# Editing an antibody against a gammaproteobacterial peptidase

The starting design is an antibody Fv that sits against helices and an adjoining loop of a peptidase from Gammaproteobacteria. All structures and outcomes here are computed predictions, untested by experiment.

Target sequence: MEYTDFTVPEGLEMDAEVLTNFKGIAKELGIPQEAAQKLIDLQASLETKRSAAAEQAQAEQAQQWAAQIKADKELGGENYSKTVETAVKAIEQYGSPELRSLLNETGIGNHPELVKFCHRIGKALSEDGLVMGGTQSAREMSIVDAFK

Starting design: VH: QVQLTESGPGLVAPSQSLSITCTVSGFSLTTFLVHWVRQPPGKGLEWLVVIYANGNADYNSALKSRLSISKDNSKSQVFLKMNSLQTDDTAMYYCARQLAMDYWGQGTTLTVSS VL: DIELTQSPATLSVTPGDSVSLSCRASQSVLNNLHWYQQKSHESPRLLIKYASVLQSGIPSRFSGSGSGTDFTLSINSVETEDFGMYFCQQDFGSSDTFGGGTKLEIK

Folding the sequences together gives this model.
Amino acid sequence: MEYTDFTVPEGLEMDAEVLTNFKGIAKELGIPQEAAQKLIDLQASLETKRSAAAEQAQAEQAQQWAAQIKADKELGGENYSKTVETAVKAIEQYGSPELRSLLNETGIGNHPELVKFCHRIGKALSEDGLVMGGTQSAREMSIVDAFK
Amino acid sequence: QVQLTESGPGLVAPSQSLSITCTVSGFSLTTFLVHWVRQPPGKGLEWLVVIYANGNADYNSALKSRLSISKDNSKSQVFLKMNSLQTDDTAMYYCARQLAMDYWGQGTTLTVSS
Amino acid sequence: DIELTQSPATLSVTPGDSVSLSCRASQSVLNNLHWYQQKSHESPRLLIKYASVLQSGIPSRFSGSGSGTDFTLSINSVETEDFGMYFCQQDFGSSDTFGGGTKLEIK
Repeated sequence: MEYTDFTVPEGLEMDAEVLTNFKGIAKELGIPQEAAQKLIDLQASLETKRSAAAEQAQAEQAQQWAAQIKADKELGGENYSKTVETAVKAIEQYGSPELRSLLNETGIGNHPELVKFCHRIGKALSEDGLVMGGTQSAREMSIVDAFK
Repeated sequence: QVQLTESGPGLVAPSQSLSITCTVSGFSLTTFLVHWVRQPPGKGLEWLVVIYANGNADYNSALKSRLSISKDNSKSQVFLKMNSLQTDDTAMYYCARQLAMDYWGQGTTLTVSS
Repeated sequence: DIELTQSPATLSVTPGDSVSLSCRASQSVLNNLHWYQQKSHESPRLLIKYASVLQSGIPSRFSGSGSGTDFTLSINSVETEDFGMYFCQQDFGSSDTFGGGTKLEIK
């Protein structure tokens, strides 16, 4: 029994190795083409449901993370948009394209502790150079000496 | 199941104060934030205030001087107070939870009239 | 405050048509833009959160797109229960704001 190509819904991809194994099992069991397609359709539906559930969970997490920063007396309120913008600039200036892609793909870039960390970096770099110049130079030399 | 229910006085005279309560069930005020939003008859939605899980609040900047919000976590209640009411404060008042407001109460009507 | 401008103010369509509603922000709100439906004498109902995430229980004929300042709510094949008001809302600023709404009505 030979199978023609199966139909998989657009925007959803089946693991090619799993599909190949499925065809082998279906052939061994003598499953007709039409019945095998119905099993493929079921698997595709289950993957769609998993993807929707994952997207919903990520959106809920992003919402809770944003609420934590917004609730902060220093970082939130009227400061929230500035806090986020400052943190994003630090990632853009010091992060690699690979780091930015990782943070976006995982959603970790919205984590409150990461936002706070990047905001501290961005704020320190934006402070008046006359106030920070001498002190920052001394600290940098000390750090280099510590590694020696 | 998540529910929010508003309760208030219905009719209030101008220059008086509004006190309305949002009673919630199915979730904890120690975890979720709650908004107040109003809608004048035949008009759009106007955001008023949010109280966060930690008790901090953000206010509509144009109304901040007349608004205060508080809550009692153990009673699952959020309280809105608005001072110096005028006739253009006549509206349906809703509470809703979360930043993307996924659950809303049915609303309570406030009429400000002599 | 971040202003949200919705257009058109009214859309008159026949059931089965596909439509797009626009929401434009006065400054970037990133993806912090949500869409609501409100039928007569009812509370608003969340449709789309974070520009593009379909809320649980909302039919898949609804979808959202955009980021920054320009956002779109799309309804593929409008059904009779879809008529009503649609609002966008942003939560990026210190004050949340709603758009003025778009009325979707039967032609």

H: and L: mark the antibody's heavy and light chains, and unprefixed residues belong to the target. Numbering is sequential along each chain.

CDR-H3 hydrogen-bonds to Q63, while CDR-H2 gathers around A71. CDR-L2 lies against E55, A59 and Q63, and CDR-L3 reaches K70, E78, Y80 and S81. Each round edits the parent sequence, the best design so far.

## 1. L:L30W and L:V53Y

L:L30 has no steady target contact, while L:V53 rests against E55 and A59. Can I order L:L30W with L:V53Y without worrying about losing binding?

No, predicted binding drops, and the parent sequence stays. The variant has no reliable pose, so contacts cannot explain the loss.

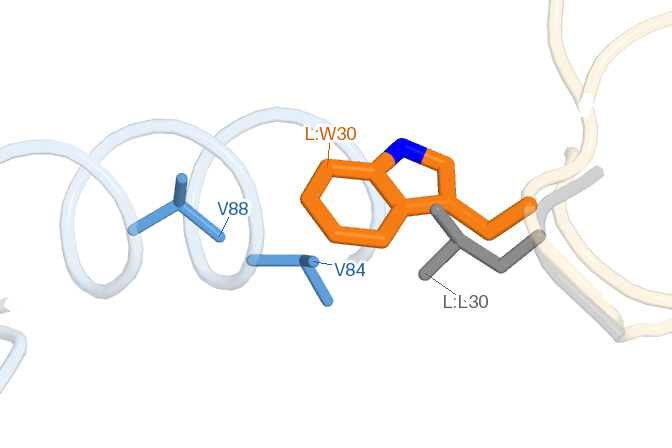
L:L30W beside V84 and V88, with the old side chain gray, the new one orange and target residues blue. Each close-up shows one of several predicted models, with close polar atoms joined by dashes; only those that persist from model to model count as bonds in the text.

## 2. H:L99F, L:D91S and L:F92D

H:L99 lies against Q63, A66, A67 and K70, the L:D91 backbone hydrogen-bonds to K70, and L:F92 meets Y80 and S81. Are these edits deleterious to binding?

Yes, they are predicted to be deleterious and are dropped. No dependable pose emerges. Changing three interface residues may disturb the fit, but none can be blamed individually.

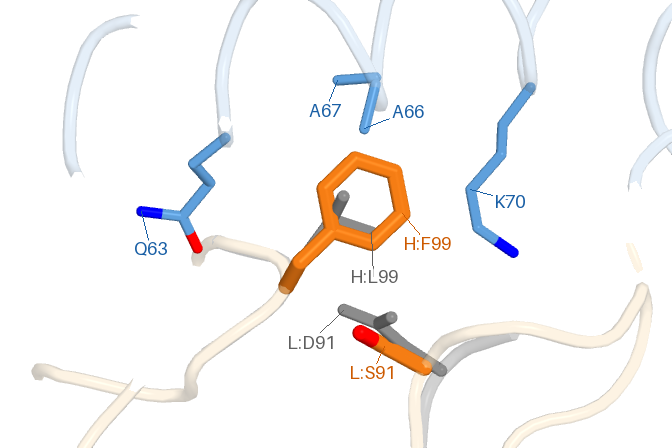
H:L99F and L:D91S overlaid on the parent pose, with Q63, A66, A67 and K70.

## 3. H:N54M, H:A100Y and L:K49N

Hydrogen bonds link H:N54 to the A71 backbone, the H:A100 backbone to Q63, and L:K49 to Q56. If these edits were made, would binding suffer?

Yes, binding is expected to suffer, so none is kept. The variant cannot be placed confidently. Losing the H:N54 amide or crowding Q63 with tyrosine are possible causes.

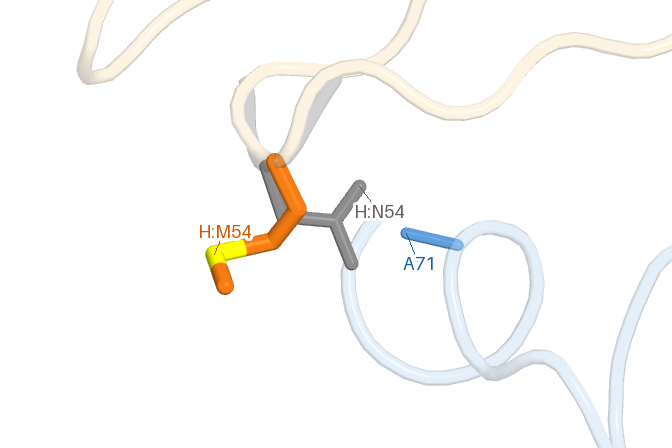
H:N54M overlaid on the parent pose beside A71.

## 4. H:L99R, L:K49T and L:V53Y

H:L99 covers A66 and A67, L:K49 bonds to Q56, and L:V53 touches E55 and A59. Can I order these edits without risking binding?

No, computed binding falls, and the parent sequence stands. The pose is uncertain. Arginine may suit the nonpolar alanine patch poorly, though its effect is not isolated.

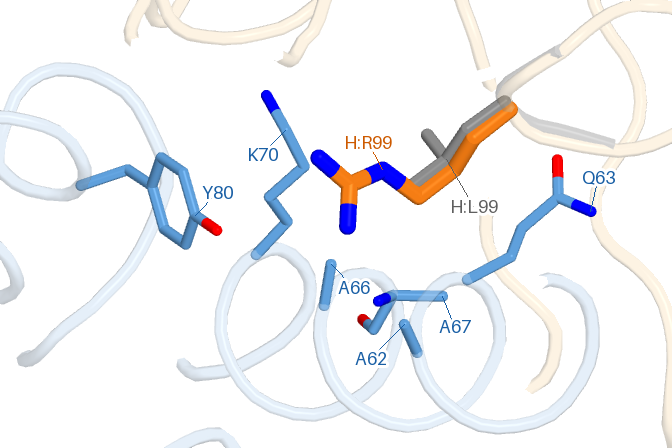
H:L99R overlaid on the parent pose near Q63, A66, A67 and K70.

## 5. L:S56Y and L:S94L

L:S56 only grazes Q56, and L:S94 sits against E78. Is this pair of edits deleterious to binding?

No, it is predicted to be advantageous, and both edits enter the parent sequence. L:Y56 now rests on Q56, while L:L94 keeps the E78 contact. The larger side chains plausibly bury more surface, although either could account for the gain.

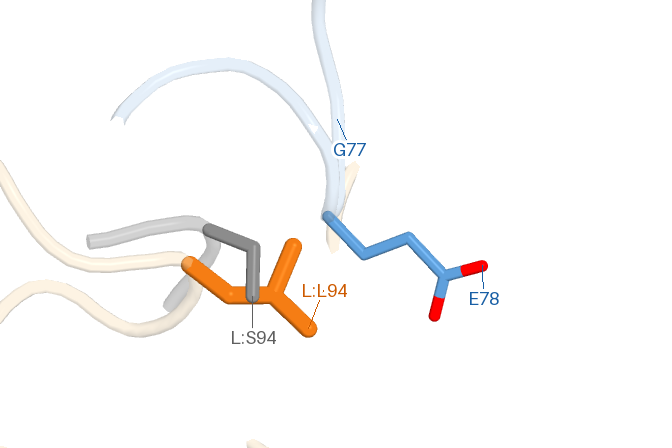
L:S94L beside G77 and E78.

## 6. H:Y52F and H:N56A

H:Y52 lies on K70 and A71, while H:N56 hydrogen-bonds to the A71 backbone and touches K73. If both edits were made, would binding suffer?

No, it is expected to hold steady, and the parent sequence is retained. H:F52 keeps both contacts, H:A56 simply touches A71, and L:Y56 loses Q56. The tyrosine hydroxyl and this asparagine's hydrogen bond appear dispensable, at least together.

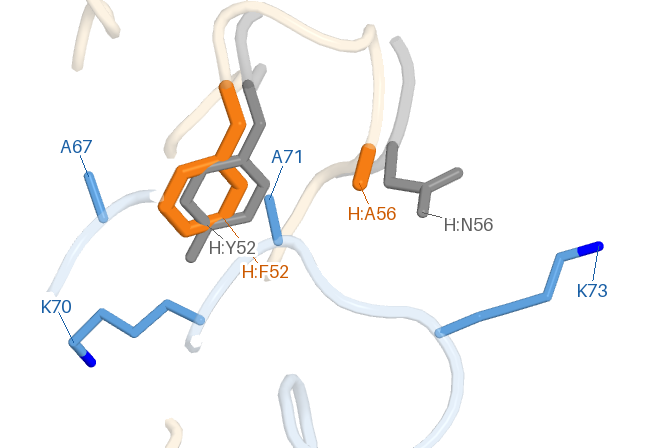
H:Y52F and H:N56A with A67, K70, A71 and K73.

## 7. H:L33V and H:D58L

H:L33 brushes A67, and H:D58 makes faint contact with K70 and G77. Can I order this pair without worrying about losing binding?

No, predicted binding drops sharply, and the pair is discarded. Without a trustworthy pose the cause is unclear, but light contact evidently does not make a position safe to change.

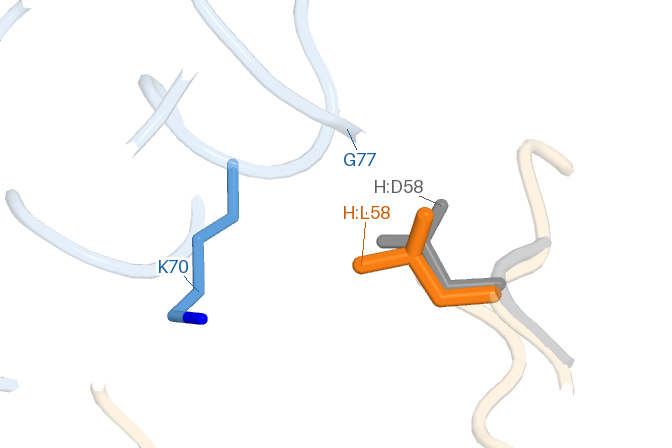
H:D58L overlaid on the parent pose near K70 and G77.

## 8. H:Y52F and H:D58N

H:Y52 rests on K70 and A71, and H:D58 skims K70 and G77. Are these edits deleterious to binding?

No, they are neutral in the prediction and are not adopted. Both new residues keep the old contacts. Asparagine preserves aspartate's size and polarity, suggesting that the negative charge is not essential.

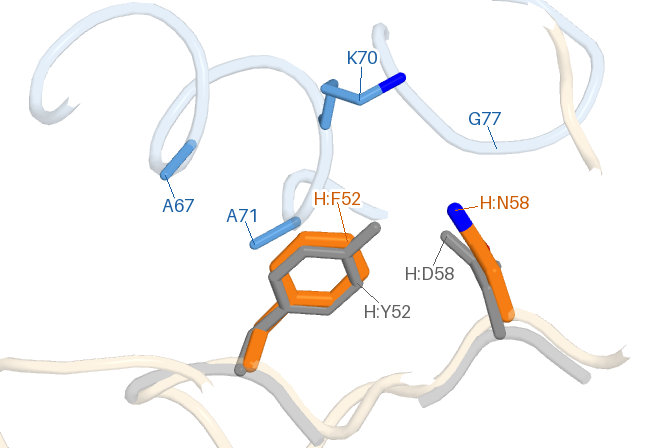
H:Y52F and H:D58N with A67, K70, A71 and G77.

## 9. L:K49L

In the parent sequence, framework residue L:K49 hydrogen-bonds to Q56 and forms a salt bridge with E60. If L:K49L were made, would binding suffer?

No, modelled binding actually improves, and the edit is carried forward. Leucine trades both polar links for packing against A59. A nonpolar fit on this helix may be worth more than bonds that require stripping water from a charged lysine.

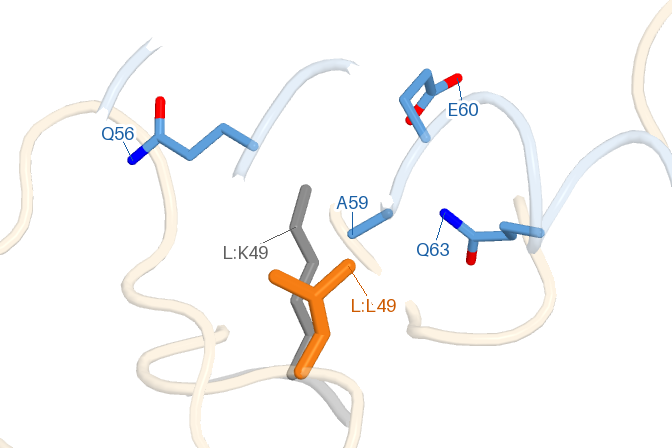
L:K49L among Q56, A59, E60 and Q63.

## 10. H:Y52F, L:L30R and L:G93A

H:Y52 contacts K70 and A71. In the current parent sequence, L:L30 lies against E140, M141 and S142, and L:G93 just reaches K70. Can I order all three edits without losing binding?

Yes, binding is predicted to improve, and all three are kept. H:F52 holds the same contacts, L:A93 grazes S81, and L:R30 lightly touches V84, E85, V88, A138 and R139. L:L94 also gains contact with G77.

Since H:Y52F appears in two neutral pairs, the light-chain edits may matter more, but the contacts do not settle this.

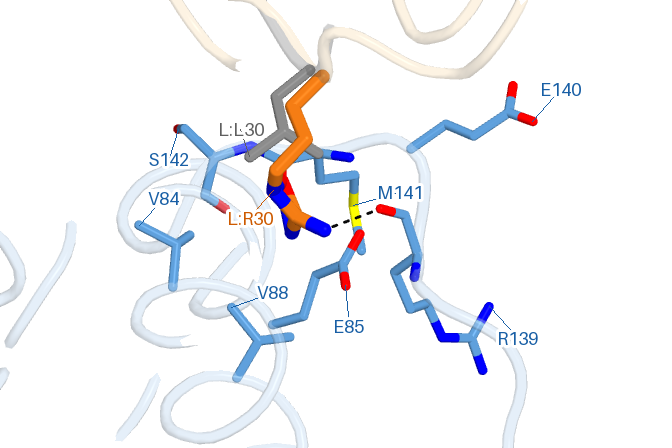
L:L30R with V84, E85, V88 and R139 through S142.

## 11. L:L54F and L:F92W

The L:L54 backbone hydrogen-bonds to Q56, and L:F92 sits on S81, V84 and E85. Is this pair of edits deleterious to binding?

No, its computed effect is neutral, leaving the parent sequence unchanged. L:W92 adds Y80 to its contacts, while L:F54 only brushes Q56. The extra packing and lost bond may cancel, or neither may matter much.

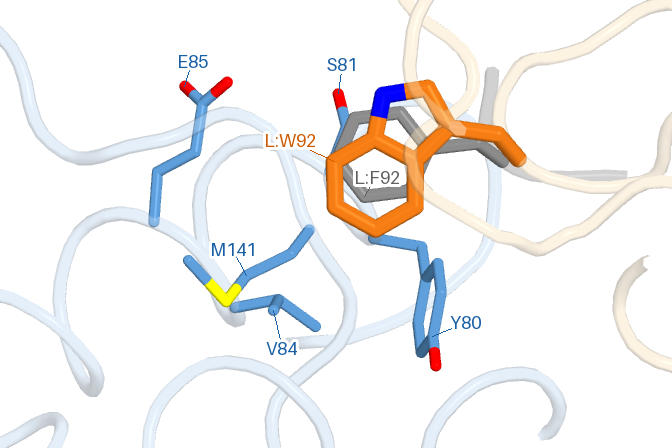
L:F92W with Y80, S81, V84, E85 and M141.

## 12. H:F52L

The H:F52 ring lies against K70 and A71. If H:F52L were made, would binding suffer?

Yes, predicted binding suffers greatly, so phenylalanine stays. Leucine touches the same residues and L:Y50 gains A59, so the contacts alone do not explain the loss. A flat aromatic ring probably fits here in a way that branched leucine cannot.

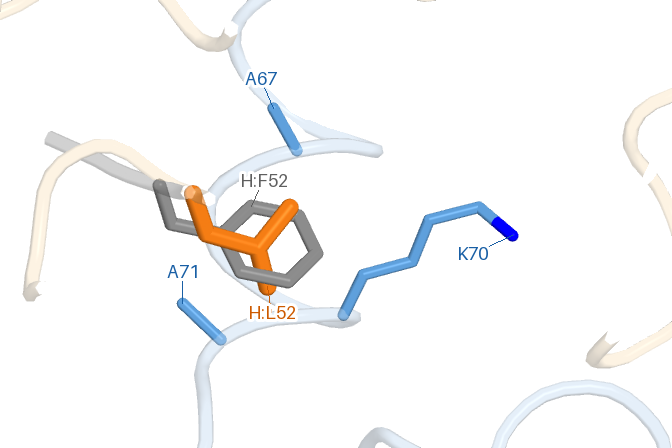
H:F52L beside A67, K70 and A71.

## 13. H:F52L, H:D58F and L:L94S

H:F52 meets K70 and A71, H:D58 skims K70 and G77, and L:L94 covers G77 and E78. Can I order these edits without worrying about binding?

No, binding is expected to drop, and they are set aside. H:L52 keeps its contacts, H:F58 rests on G77, and L:S94 scarcely reaches G77 and E78. L:N31 gains a hydrogen bond to S142, while H:N56 loses its bond to A71. Given round 12, losing the H:F52 ring likely contributes.

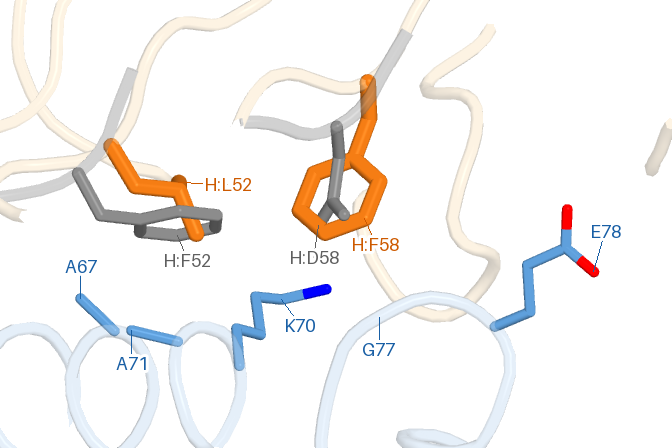
H:F52L and H:D58F with K70, A71, G77 and E78.

## 14. H:D58Y

H:D58 has only glancing contact with K70 and G77. Is H:D58Y deleterious to binding?

Yes, it is deleterious in the prediction and is not kept. Tyrosine presses against G77 and hydrogen-bonds to its backbone, and H:F52 gains A67, none of which explains a loss. Together with rounds 7, 8 and 13, this suggests a preference for a small polar side chain.

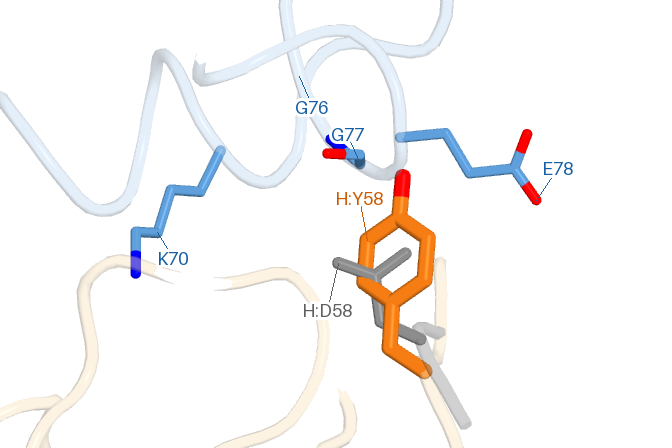
H:D58Y near K70, G76, G77 and E78.

## 15. H:F32P

H:F32 lightly touches E60 and Q64. If H:F32P were made, would binding suffer?

No, modelled binding holds steady, and the parent sequence stays. Proline makes no steady target contact, and L:Y56 loses its packing against Q56. The H:F32 ring seems to contribute little.

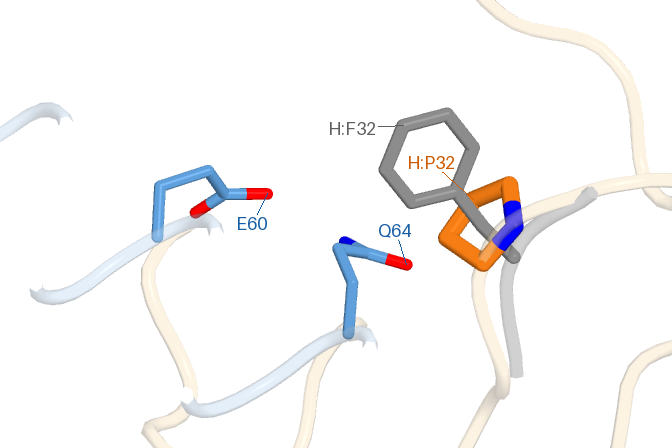
H:F32P with E60 and Q64.

## 16. H:A100S and L:N31R

The H:A100 backbone hydrogen-bonds to Q63, and L:N31 grazes D145. Can I order both edits without losing binding?

Yes, binding is predicted to hold steady, though neither is adopted. Serine adds a side-chain bond to Q63, and arginine forms a salt bridge with D145. However, arginine also nears the positive K148, and the backbone bonds from H:L99 to Q63 and L:L54 to Q56 disappear. These changes may offset one another.

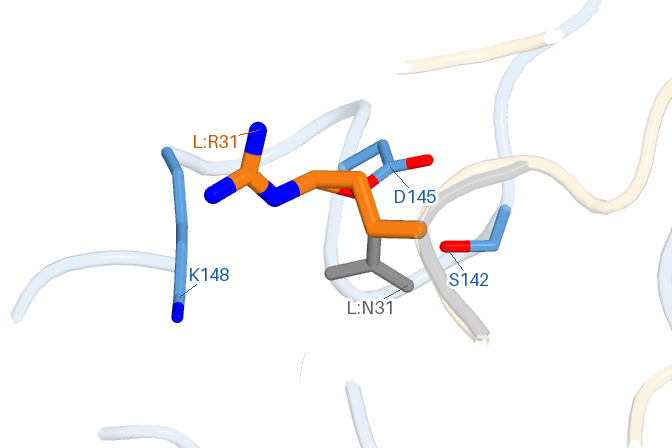
L:N31R near S142, D145 and K148.

## The best design

The best design comes from round 10 and carries H:Y52F, L:L30R, L:K49L, L:S56Y, L:G93A and L:S94L. Its predicted binding is far better than the starting design's, and its interface is modelled with moderate confidence.

Final design: VH: QVQLTESGPGLVAPSQSLSITCTVSGFSLTTFLVHWVRQPPGKGLEWLVVIFANGNADYNSALKSRLSISKDNSKSQVFLKMNSLQTDDTAMYYCARQLAMDYWGQGTTLTVSS VL: DIELTQSPATLSVTPGDSVSLSCRASQSVRNNLHWYQQKSHESPRLLILYASVLQYGIPSRFSGSGSGTDFTLSINSVETEDFGMYFCQQDFALSDTFGGGTKLEIK

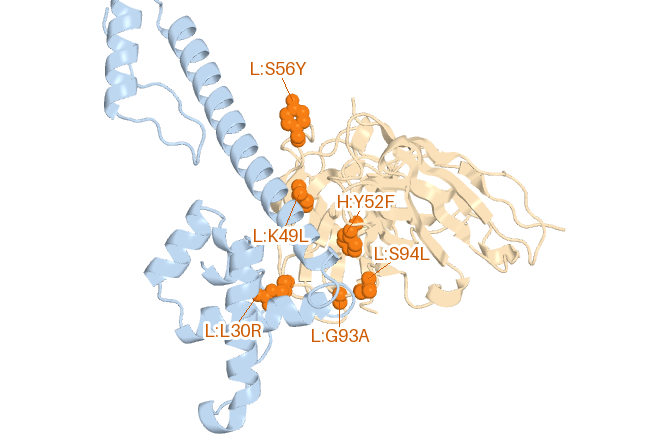
The whole final complex, with the target pale blue, the binder pale orange and side chains that differ from the start as orange spheres.

## What this target wants

The modelled interface centers on the helical surface from Q56 to A71. H:Q98, H:L99, H:A100 and L:Y50 surround Q63, the L:D91 backbone bonds to K70, and H:N54 and H:N56 bond to the A71 backbone.

The predictions most clearly favor an aromatic ring at H:52 against K70 and A71, leucine at L:49 against A59, and a small polar residue at H:58. They also favor L:Y56 on Q56 together with L:L94 on G77 and E78. L:R30 and L:A93 are supported only as part of a group, and either phenylalanine or tryptophan appears acceptable at L:92.

They argue against leucine at H:52 and bulky or nonpolar residues at H:58. More tentatively, since these appear only in combinations, they disfavor replacing H:L99 with phenylalanine or arginine, or L:V53 with tyrosine. An added hydrogen bond or salt bridge does not by itself promise better predicted binding.